# Binder mutants against an actinomycete nitroreductase family deazaflavin-dependent oxidoreductase

Target sequence: MPLHGEYDPSPTEWVREQVALYEATDGVEGGTFLDLPVIILSHKGAKSGKIRKNPLMRVQHDGTYAVVASNGGGPLPVWYQNLVANPLVELQDGALKQDMVAREVSGEEKAEWWKRADAAYPDFVQYRATAGREIPVFVLEPVEG

Starting minibinder: QKLKDLSEKELDKIVDDQVKKIKKELKKNGRSDEKIFESMEKKYRKFVKKATKSGRFKSYEEIMEAFIELYLEIFLN

A model of the two together, with the target as the first chain:
């Protein structure tokens, strides 16, 4: 079922503008940051029930995606708790918009996605090395019909 | 600190000062690793050049603010 709710824009101006530009142009504008591809993750706030949107680094393999709750090795981003509470999300990758379900991964599956993440964004290696905690990874899978 | 034609020396000083401020922001967020700082500085210097030409920003302070917000949100993920 599609994600529904009132939009709760980011309190930070430039994040709000990145999302707006991305959505208005299907990622032709705002679709990269520092020359790397970006996706928009739309998800429900755990307390508010409103729709929040985060631009994140794209990690993908054969139509499946991962979102990495790294915050550069710092505290967990707020969207982590939102996905735990309600795993239904919308992923936008350029012009492609999909309803997906987030599933937190562990073990060998997590290790495989880290290889893909590190290949796409080598700085993830340093984030793990300096983190005081394990960095969670969600795999996003299409919602079945 | 309006976007205008600055001498190379003037621009270098602004960017050097901004890099120091960005490092302070990273430290506030628990990131003080030297390799992270080196990666950030390289990326910021490229970002400033692109941002100055983009027409999106009114000042060098806005460019720095945009970088900090987007870097923390997107690049640190």
């Amino acid at each position: 079922m599609p994600l529904h709710g009132e939009y709760d824009p980011s309190p930070t101006e430039w994040v709000r503008e990145q999302v707006a530009l991305y959505e208005a142009t299907d990622g032709v504008e705002g679709g990269t940051f520092l020359d790397l591809p970006v996706i928009i993750l739309s998800h429900k706030g755990a307390k508010s029930g409103k729709i929040r949107k985060n631009p994140l680094m794209r990690v993908q393999h054969d139509g499946t995606y991962a979102v990495v709750a790294s915050n550069g090795g710092g505290p967990l981003p707020v969207w982590y708790q939102n996905l735990v509470a309600n795993p239904l999300v919308e992923l936008q990758d350029g012009a492609l918009k999909q309803d997906m379900v987030a599933r937190e991964v562990s073990g060998e599956e997590k290790a495989e996605w880290w290889k893909r993440a590190d290949a796409a964004y080598p700085d993830f290696v340093q984030y793990r090395a300096t983190a005081g905690r394990e960095i969670p990874v969600f795999v996003l899978e299409p919602v079945e019909g | 600190q309006k976007l205008k034609d600055l001498s190379e020396k003037e621009l270098d000083k602004i960017v050097d000062d901004q890099v120091k401020k960005i490092k302070k922001e990273l430290k506030k967020n628990g990131r003080s690793d030297e390799k992270i700082f080196e990666s950030m500085e390289k990326k910021y210097r490229k970002f400033v050049k692109k941002a100055t030409k983009s027409g999106r920003f009114k000042s060098y302070e806005e460019i720095m603010e945009a970088f900090i917000e987007l870097y923390l949100e997107i690049f640190l993920n």

Every structure and binding outcome here comes from computational prediction, not measurement.

## 1. Glu73Phe

Problem: What does the binder replacement Glu73Phe do to affinity, relative to the template (the best design so far)?

Solution: It sharply lowers predicted affinity. In the binder's third helix, Glu73 hydrogen-bonds to target Asn54. Phenylalanine still lies against target Val15 and Pro55 but cannot make that bond, which probably contributes.

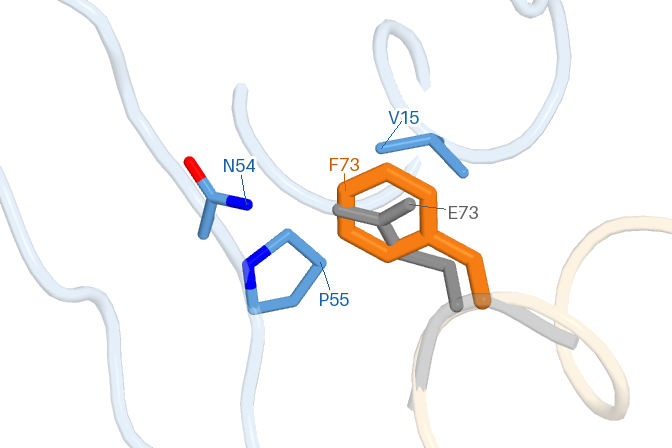
Glu73Phe with target Val15, Asn54 and Pro55 (old side chain gray, new orange, target blue). These views use one predicted model apiece and draw its polar contacts as dashes; some don't hold up in repeat predictions, and the text doesn't count them.

## 2. Glu69Ala and Leu72Ala

Problem: If Glu69Ala and Leu72Ala were made, would binding suffer?

Solution: No, it is predicted to hold steady. In the third helix, Ala69 still touches target Trp14 but loses the hydrogen bond to its backbone and the contact with Thr12. Leu72 only grazes target Asn71, so alanine there sacrifices little.

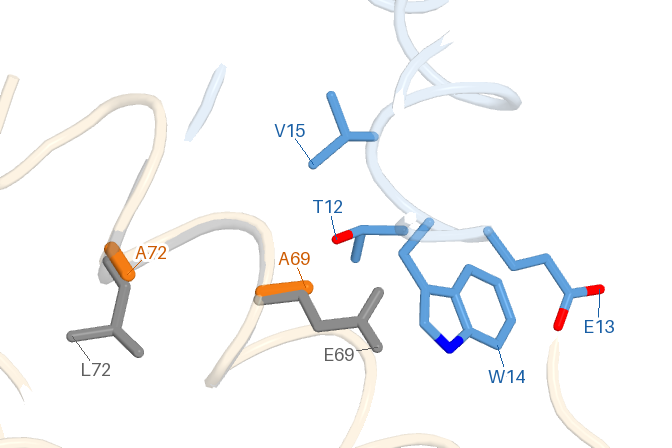
Glu69Ala and Leu72Ala with target Thr12, Glu13, Trp14 and Val15.

## 3. Asp33Asn and Phe57Met

Problem: If Asp33Asn and Phe57Met were the only differences from the template, would binding remain the same?

Solution: Yes, roughly, in the model. Both loop replacements preserve a contact: Asn33 hydrogen-bonds to target Gln126, though it leaves Thr130, and Met57 takes over against target Trp14.

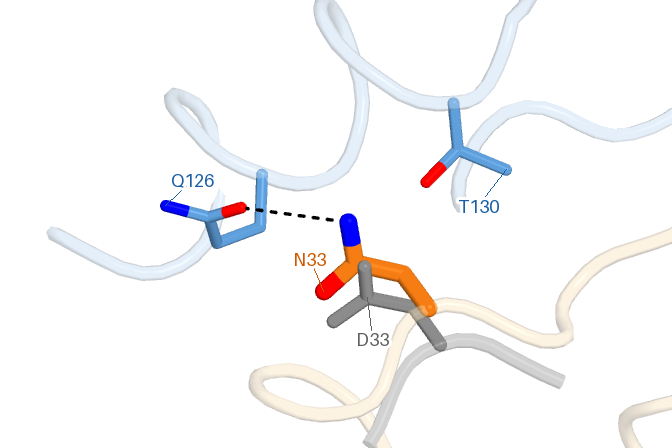
Asp33Asn with target Gln126 and Thr130.

## 4. Glu62Arg and Leu70Val

Problem: Do Glu62Arg and Leu70Val damage binding?

Solution: They do; predicted binding suffers. In the third helix, Arg62 gains a salt bridge to target Glu13, while the shorter Val70 keeps target Trp14 and Phe33 but no longer reaches Val15 or Gln18. Lost packing is a plausible cause, though neither replacement is tested alone.

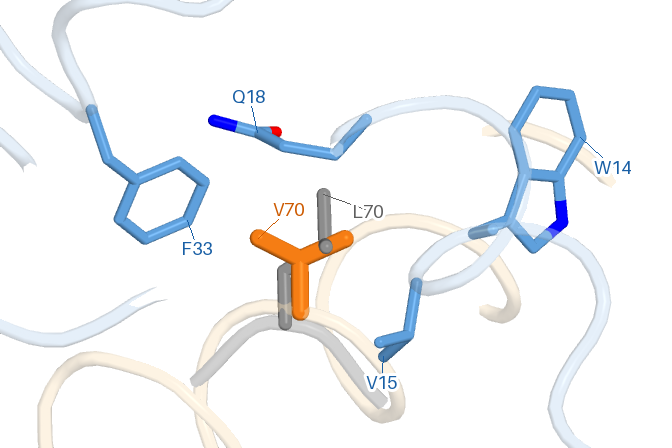
Leu70Val with target Trp14, Val15, Gln18 and Phe33.

## 5. Phe67Trp and Asn77Glu

Problem: Is the mutant with Phe67Trp and Asn77Glu an upgrade or a downgrade?

Solution: A large predicted downgrade, with no reliable bound arrangement. In the template, third-helix Phe67 rests on target Phe33 and Leu34, and terminal Asn77 hydrogen-bonds to the target backbone at Met57, Val68 and Ser70. Either larger side chain might fit poorly.

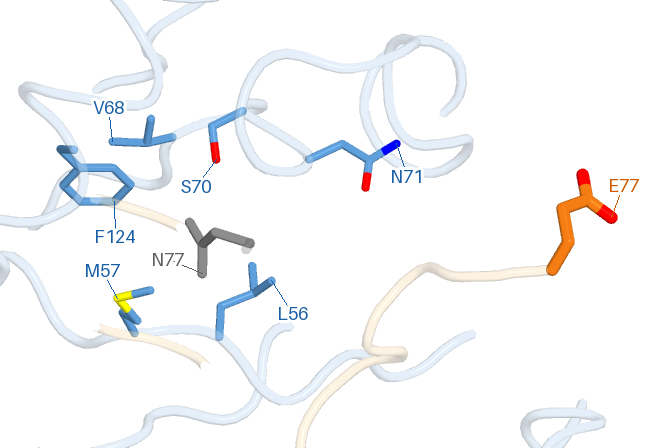
Asn77Glu, overlaid on the template's pose, with target Leu56, Met57, Val68, Ser70, Asn71 and Phe124.

## 6. Arg31Tyr and Lys50Gln

Problem: What do Arg31Tyr and Lys50Gln do to affinity?

Solution: They raise predicted affinity, and this mutant becomes the template. Loop residue Tyr31 retains hydrogen bonds to target Asn71 and adds packing against Gly72. In the second helix, Gln50 trades a salt bridge with target Asp35 for a hydrogen bond. Binder Lys43 and Lys46 also gain contacts with target Tyr121 and Leu34, respectively. Neither replacement can take sole credit.

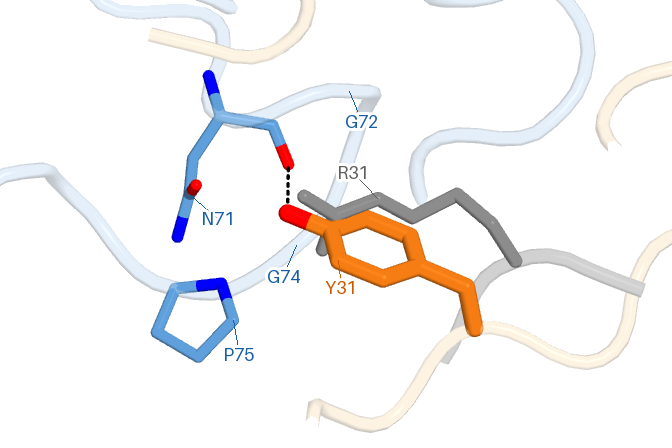
Arg31Tyr with target Asn71, Gly72, Gly74 and Pro75.

## 7. Tyr31Arg and Leu76Glu

Problem: Would binding suffer with Tyr31Arg and Leu76Glu?

Solution: No, modelled binding holds steady. Arg31 still engages the target's Asn71–Gly72 loop. At the third helix's end, Glu76 keeps leucine's hydrogen bonds to target Ser70, Asn71 and Gly72. These use the binder's backbone, which may explain the tolerance.

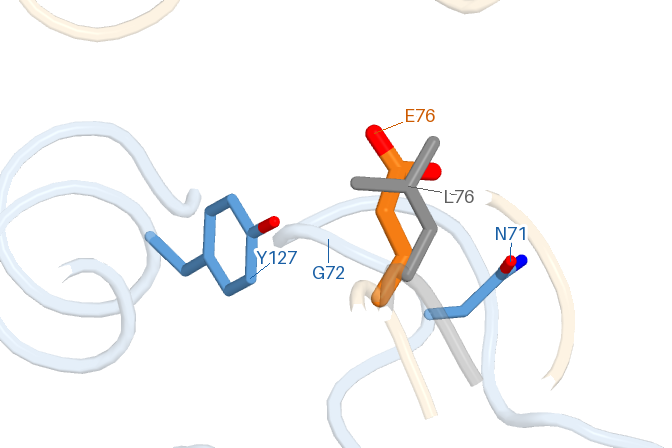
Leu76Glu with target Asn71, Gly72 and Tyr127.

## 8. Lys35Trp

Problem: With Lys35Trp as the only difference, would binding remain the same?

Solution: Yes, it is expected to stay similar. In the second helix, lysine touches target Gln126, and tryptophan extends to Tyr127 and Thr130. The added contact brings no evident gain.

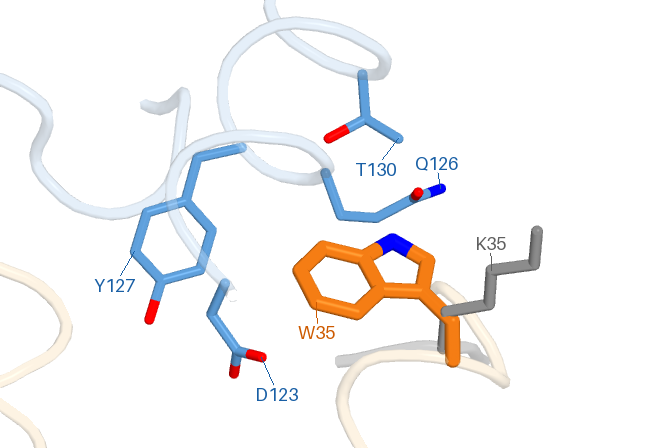
Lys35Trp with target Asp123, Gln126, Tyr127 and Thr130.

## 9. Glu73Gln and Asn77Asp

Problem: Do Glu73Gln and Asn77Asp harm binding?

Solution: They don't; predicted binding is stable. Gln73 preserves the hydrogen bond to target Asn54, suggesting that polarity matters more than charge here. Binder Asn77 only brushes the target in this template, and aspartate settles against target Pro77.

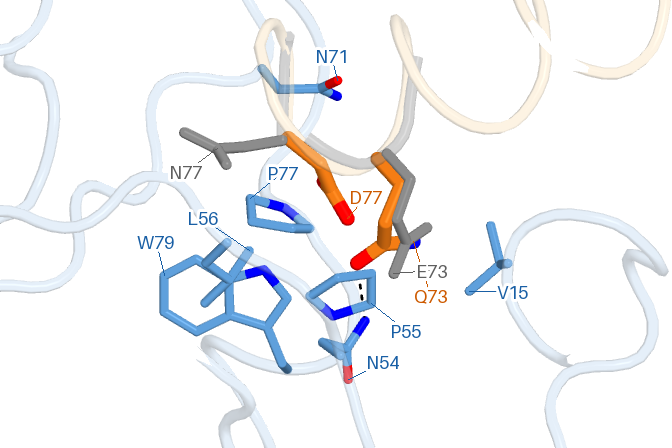
Glu73Gln and Asn77Asp with target Val15, Asn54, Pro55, Leu56, Asn71, Pro77 and Trp79.

## 10. Glu69Tyr

Problem: Is the Glu69Tyr mutant an upgrade or a downgrade?

Solution: A predicted downgrade. Tyrosine still touches target Thr12 and Trp14 but loses hydrogen bonds to the backbone of Glu13 and Trp14. Alanine also lacks such bonds and is tolerated in mutant 2, so the ring's bulk may contribute.

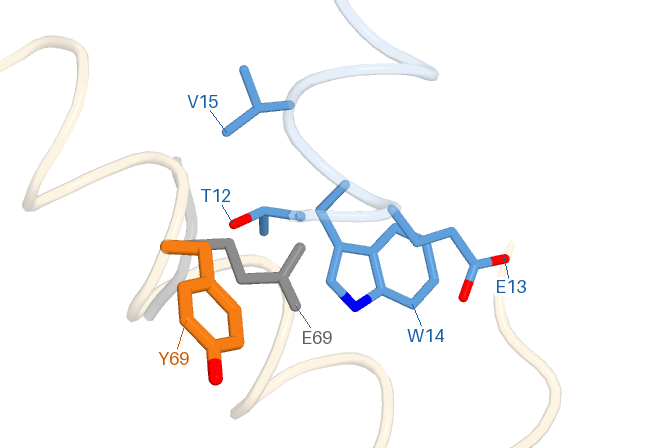
Glu69Tyr with target Thr12, Glu13, Trp14 and Val15.

## 11. Glu65Asp

Problem: What does Glu65Asp do to affinity?

Solution: It leaves computed affinity about unchanged. Third-helix Glu65 sits near the like-charged target Glu13. The shorter aspartate stays negative and merely skims target Trp14, suggesting a peripheral position.

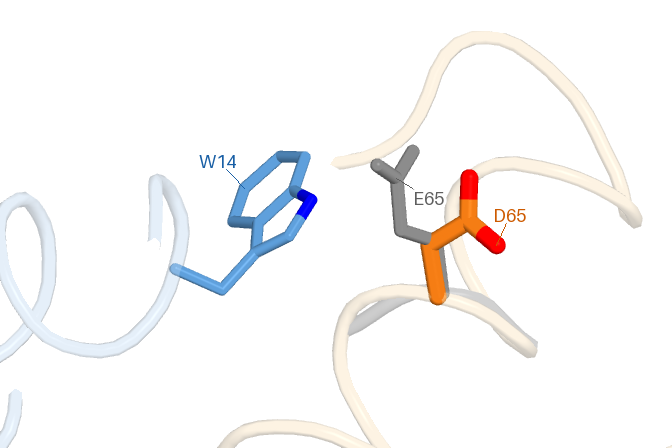
Glu65Asp with target Trp14.

## 12. Glu62Gln

Problem: If Glu62Gln were made, would binding suffer?

Solution: No, it is predicted to hold. Glutamine leans on target Trp14 just as glutamate does, so the charge appears dispensable.

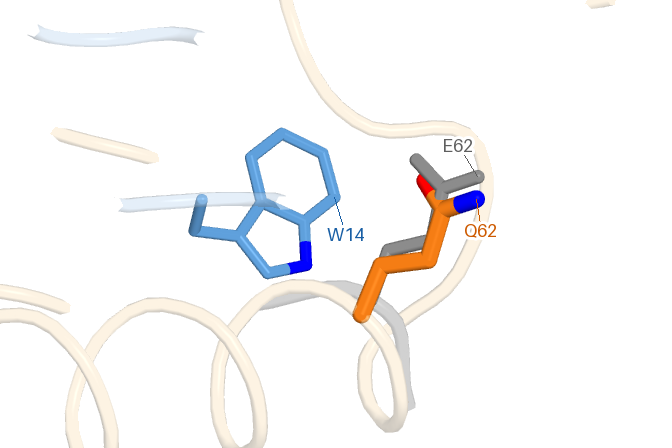
Glu62Gln with target Trp14.

## 13. Phe67Met

Problem: If only Phe67Met were made, would binding remain the same?

Solution: Yes, approximately, by prediction. Phenylalanine rests on target Phe33, whereas methionine only grazes Phe33 and Leu34. A flexible hydrophobic side chain apparently suffices.

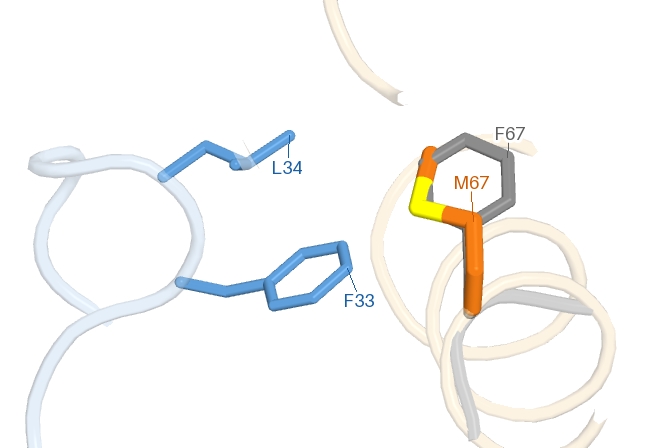
Phe67Met with target Phe33 and Leu34.

## 14. Glu62Phe

Problem: Does Glu62Phe damage binding?

Solution: It doesn't; modelled binding is stable. The ring maintains contact with target Trp14, although binder Phe75 loses its backbone hydrogen bond to target Tyr127. Position 62 seems permissive.

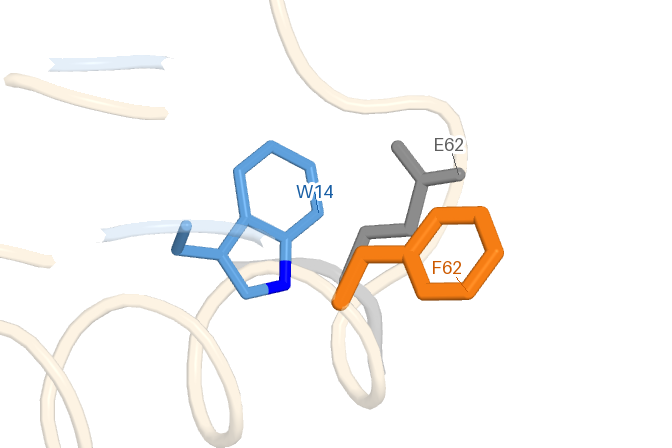
Glu62Phe with target Trp14.

## 15. Gln50Asn and Phe67Ala

Problem: Is the mutant with Gln50Asn and Phe67Ala an upgrade or a downgrade?

Solution: A steep predicted downgrade. The shorter Asn50 loses the hydrogen bond to target Asp35, and Ala67 loses contact with target Phe33. Both retreat from the same target loop, and either could be responsible.

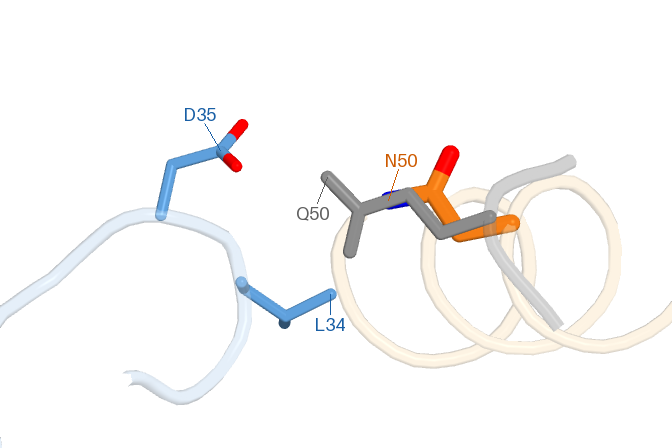
Gln50Asn with target Leu34 and Asp35.

## 16. Phe75Gly

Problem: What does Phe75Gly do to affinity?

Solution: It raises predicted affinity, and this mutant becomes the template. Late in the third helix, Phe75 contacts target Phe33, Leu34, Leu36, Met57 and Tyr121. Glycine surrenders that packing, but its backbone hydrogen-bonds to target Tyr121 as well as Tyr127. Binder Asn77 also gains packing on target Leu56 and a hydrogen bond to the Met57 backbone. Removing the ring may let the binder's tail seat more closely.

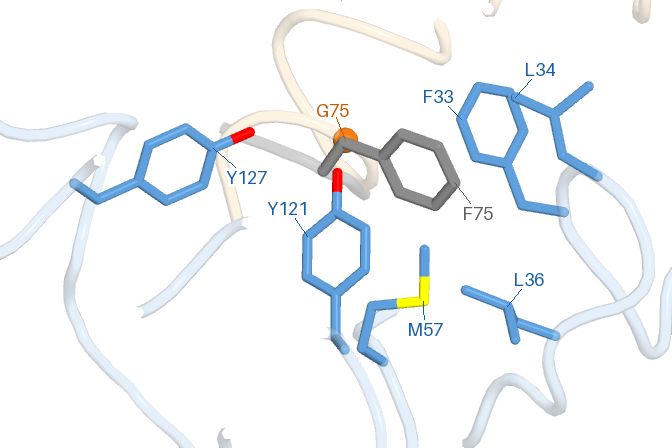
Phe75Gly with target Phe33, Leu34, Leu36, Met57, Tyr121 and Tyr127.

## 17. Lys35Trp

Problem: Would binding suffer if Lys35Trp were made in this template?

Solution: No, it is expected to hold steady. Tryptophan reaches beyond target Gln126 to Asp123 and Tyr127, but binder Asp33 and Ile36 lose their contacts with that helix, possibly offsetting the gain.

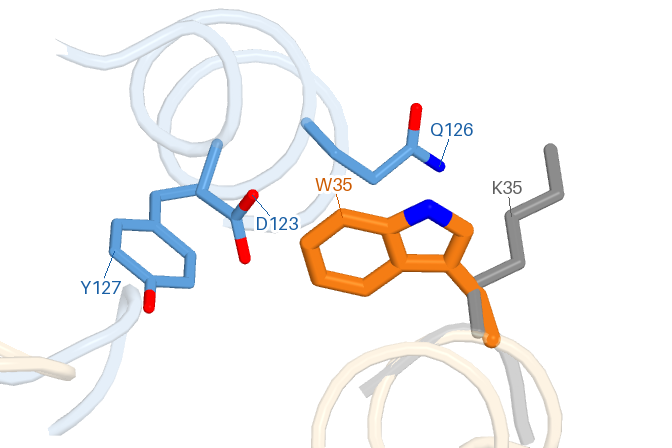
Lys35Trp with target Asp123, Gln126 and Tyr127.

## 18. Lys46Leu

Problem: If Lys46Leu were the only difference, would binding remain the same?

Solution: No, predicted binding decreases. Second-helix Lys46 lies against target Leu34 and forms a salt bridge with Asp35. Leucine keeps only the packing, so the lost charge is a likely cause. Binder Asn77 also loses contacts with target Leu56 and Met57.

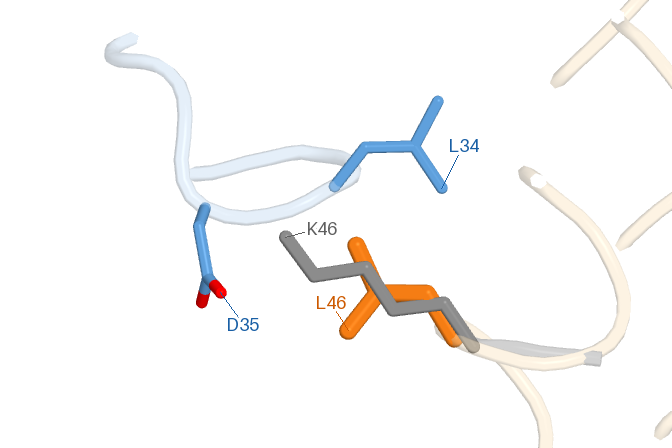
Lys46Leu with target Leu34 and Asp35.

## 19. Ala66Tyr and Phe67Tyr

Problem: Do Ala66Tyr and Phe67Tyr damage binding?

Solution: They do; predicted binding suffers badly. These third-helix positions still touch target Trp14 and Phe33, respectively, but the binder shifts, and its Lys43, Lys46 and Phe47 lose contacts. Crowding is plausible, though it cannot be pinned on either tyrosine.

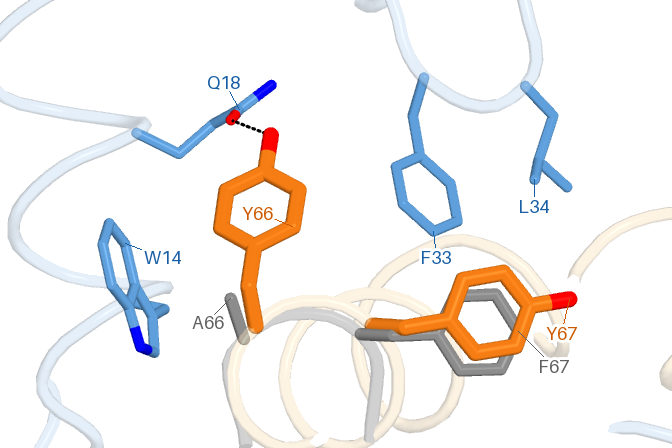
Ala66Tyr and Phe67Tyr with target Trp14, Gln18, Phe33 and Leu34.

## The resulting design

Mutant 16 is the best overall, carrying Arg31Tyr, Lys50Gln and Phe75Gly. It is predicted to bind better than the starting design, with a confidently modelled interface.

Final sequence: QKLKDLSEKELDKIVDDQVKKIKKELKKNGYSDEKIFESMEKKYRKFVKQATKSGRFKSYEEIMEAFIELYLEIGLN

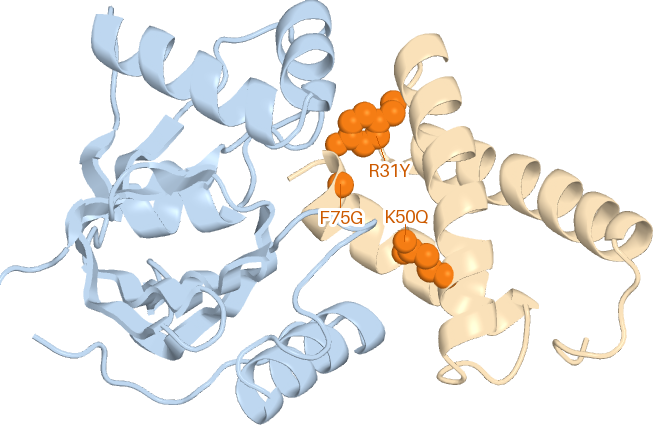
The final complex, with the target pale blue, the binder pale orange and side chains that differ from the start as orange spheres.

## What this target wants

The predictions favor hydrophobic packing around target Trp14, Phe33 and Leu34, supplied by binder Phe47, Ala66, Phe67, Leu70 and Ile74, with methionine acceptable at 67. Around that core, they favor glutamate or glutamine at binder position 73 for target Asn54, and lysine at 46 and a long polar side chain at 50 for target Asp35.

At the binder's tail, they favor glycine over phenylalanine at 75, with residues 75–77 hydrogen-bonding to target Tyr121, Tyr127 and the Ser70–Gly72 loop. Tyrosine or arginine at binder position 31 also engages that loop. Binder positions 35 and 62 tolerate aromatic rings without predicted benefit.

The predictions argue against Glu73Phe, Glu69Tyr and Lys46Leu, each of which trades a polar interaction for a more hydrophobic side chain. Shortening binder residues 50, 67 or 70, or enlarging 66, 67 or 77, also looks risky, though that evidence comes only from paired replacements.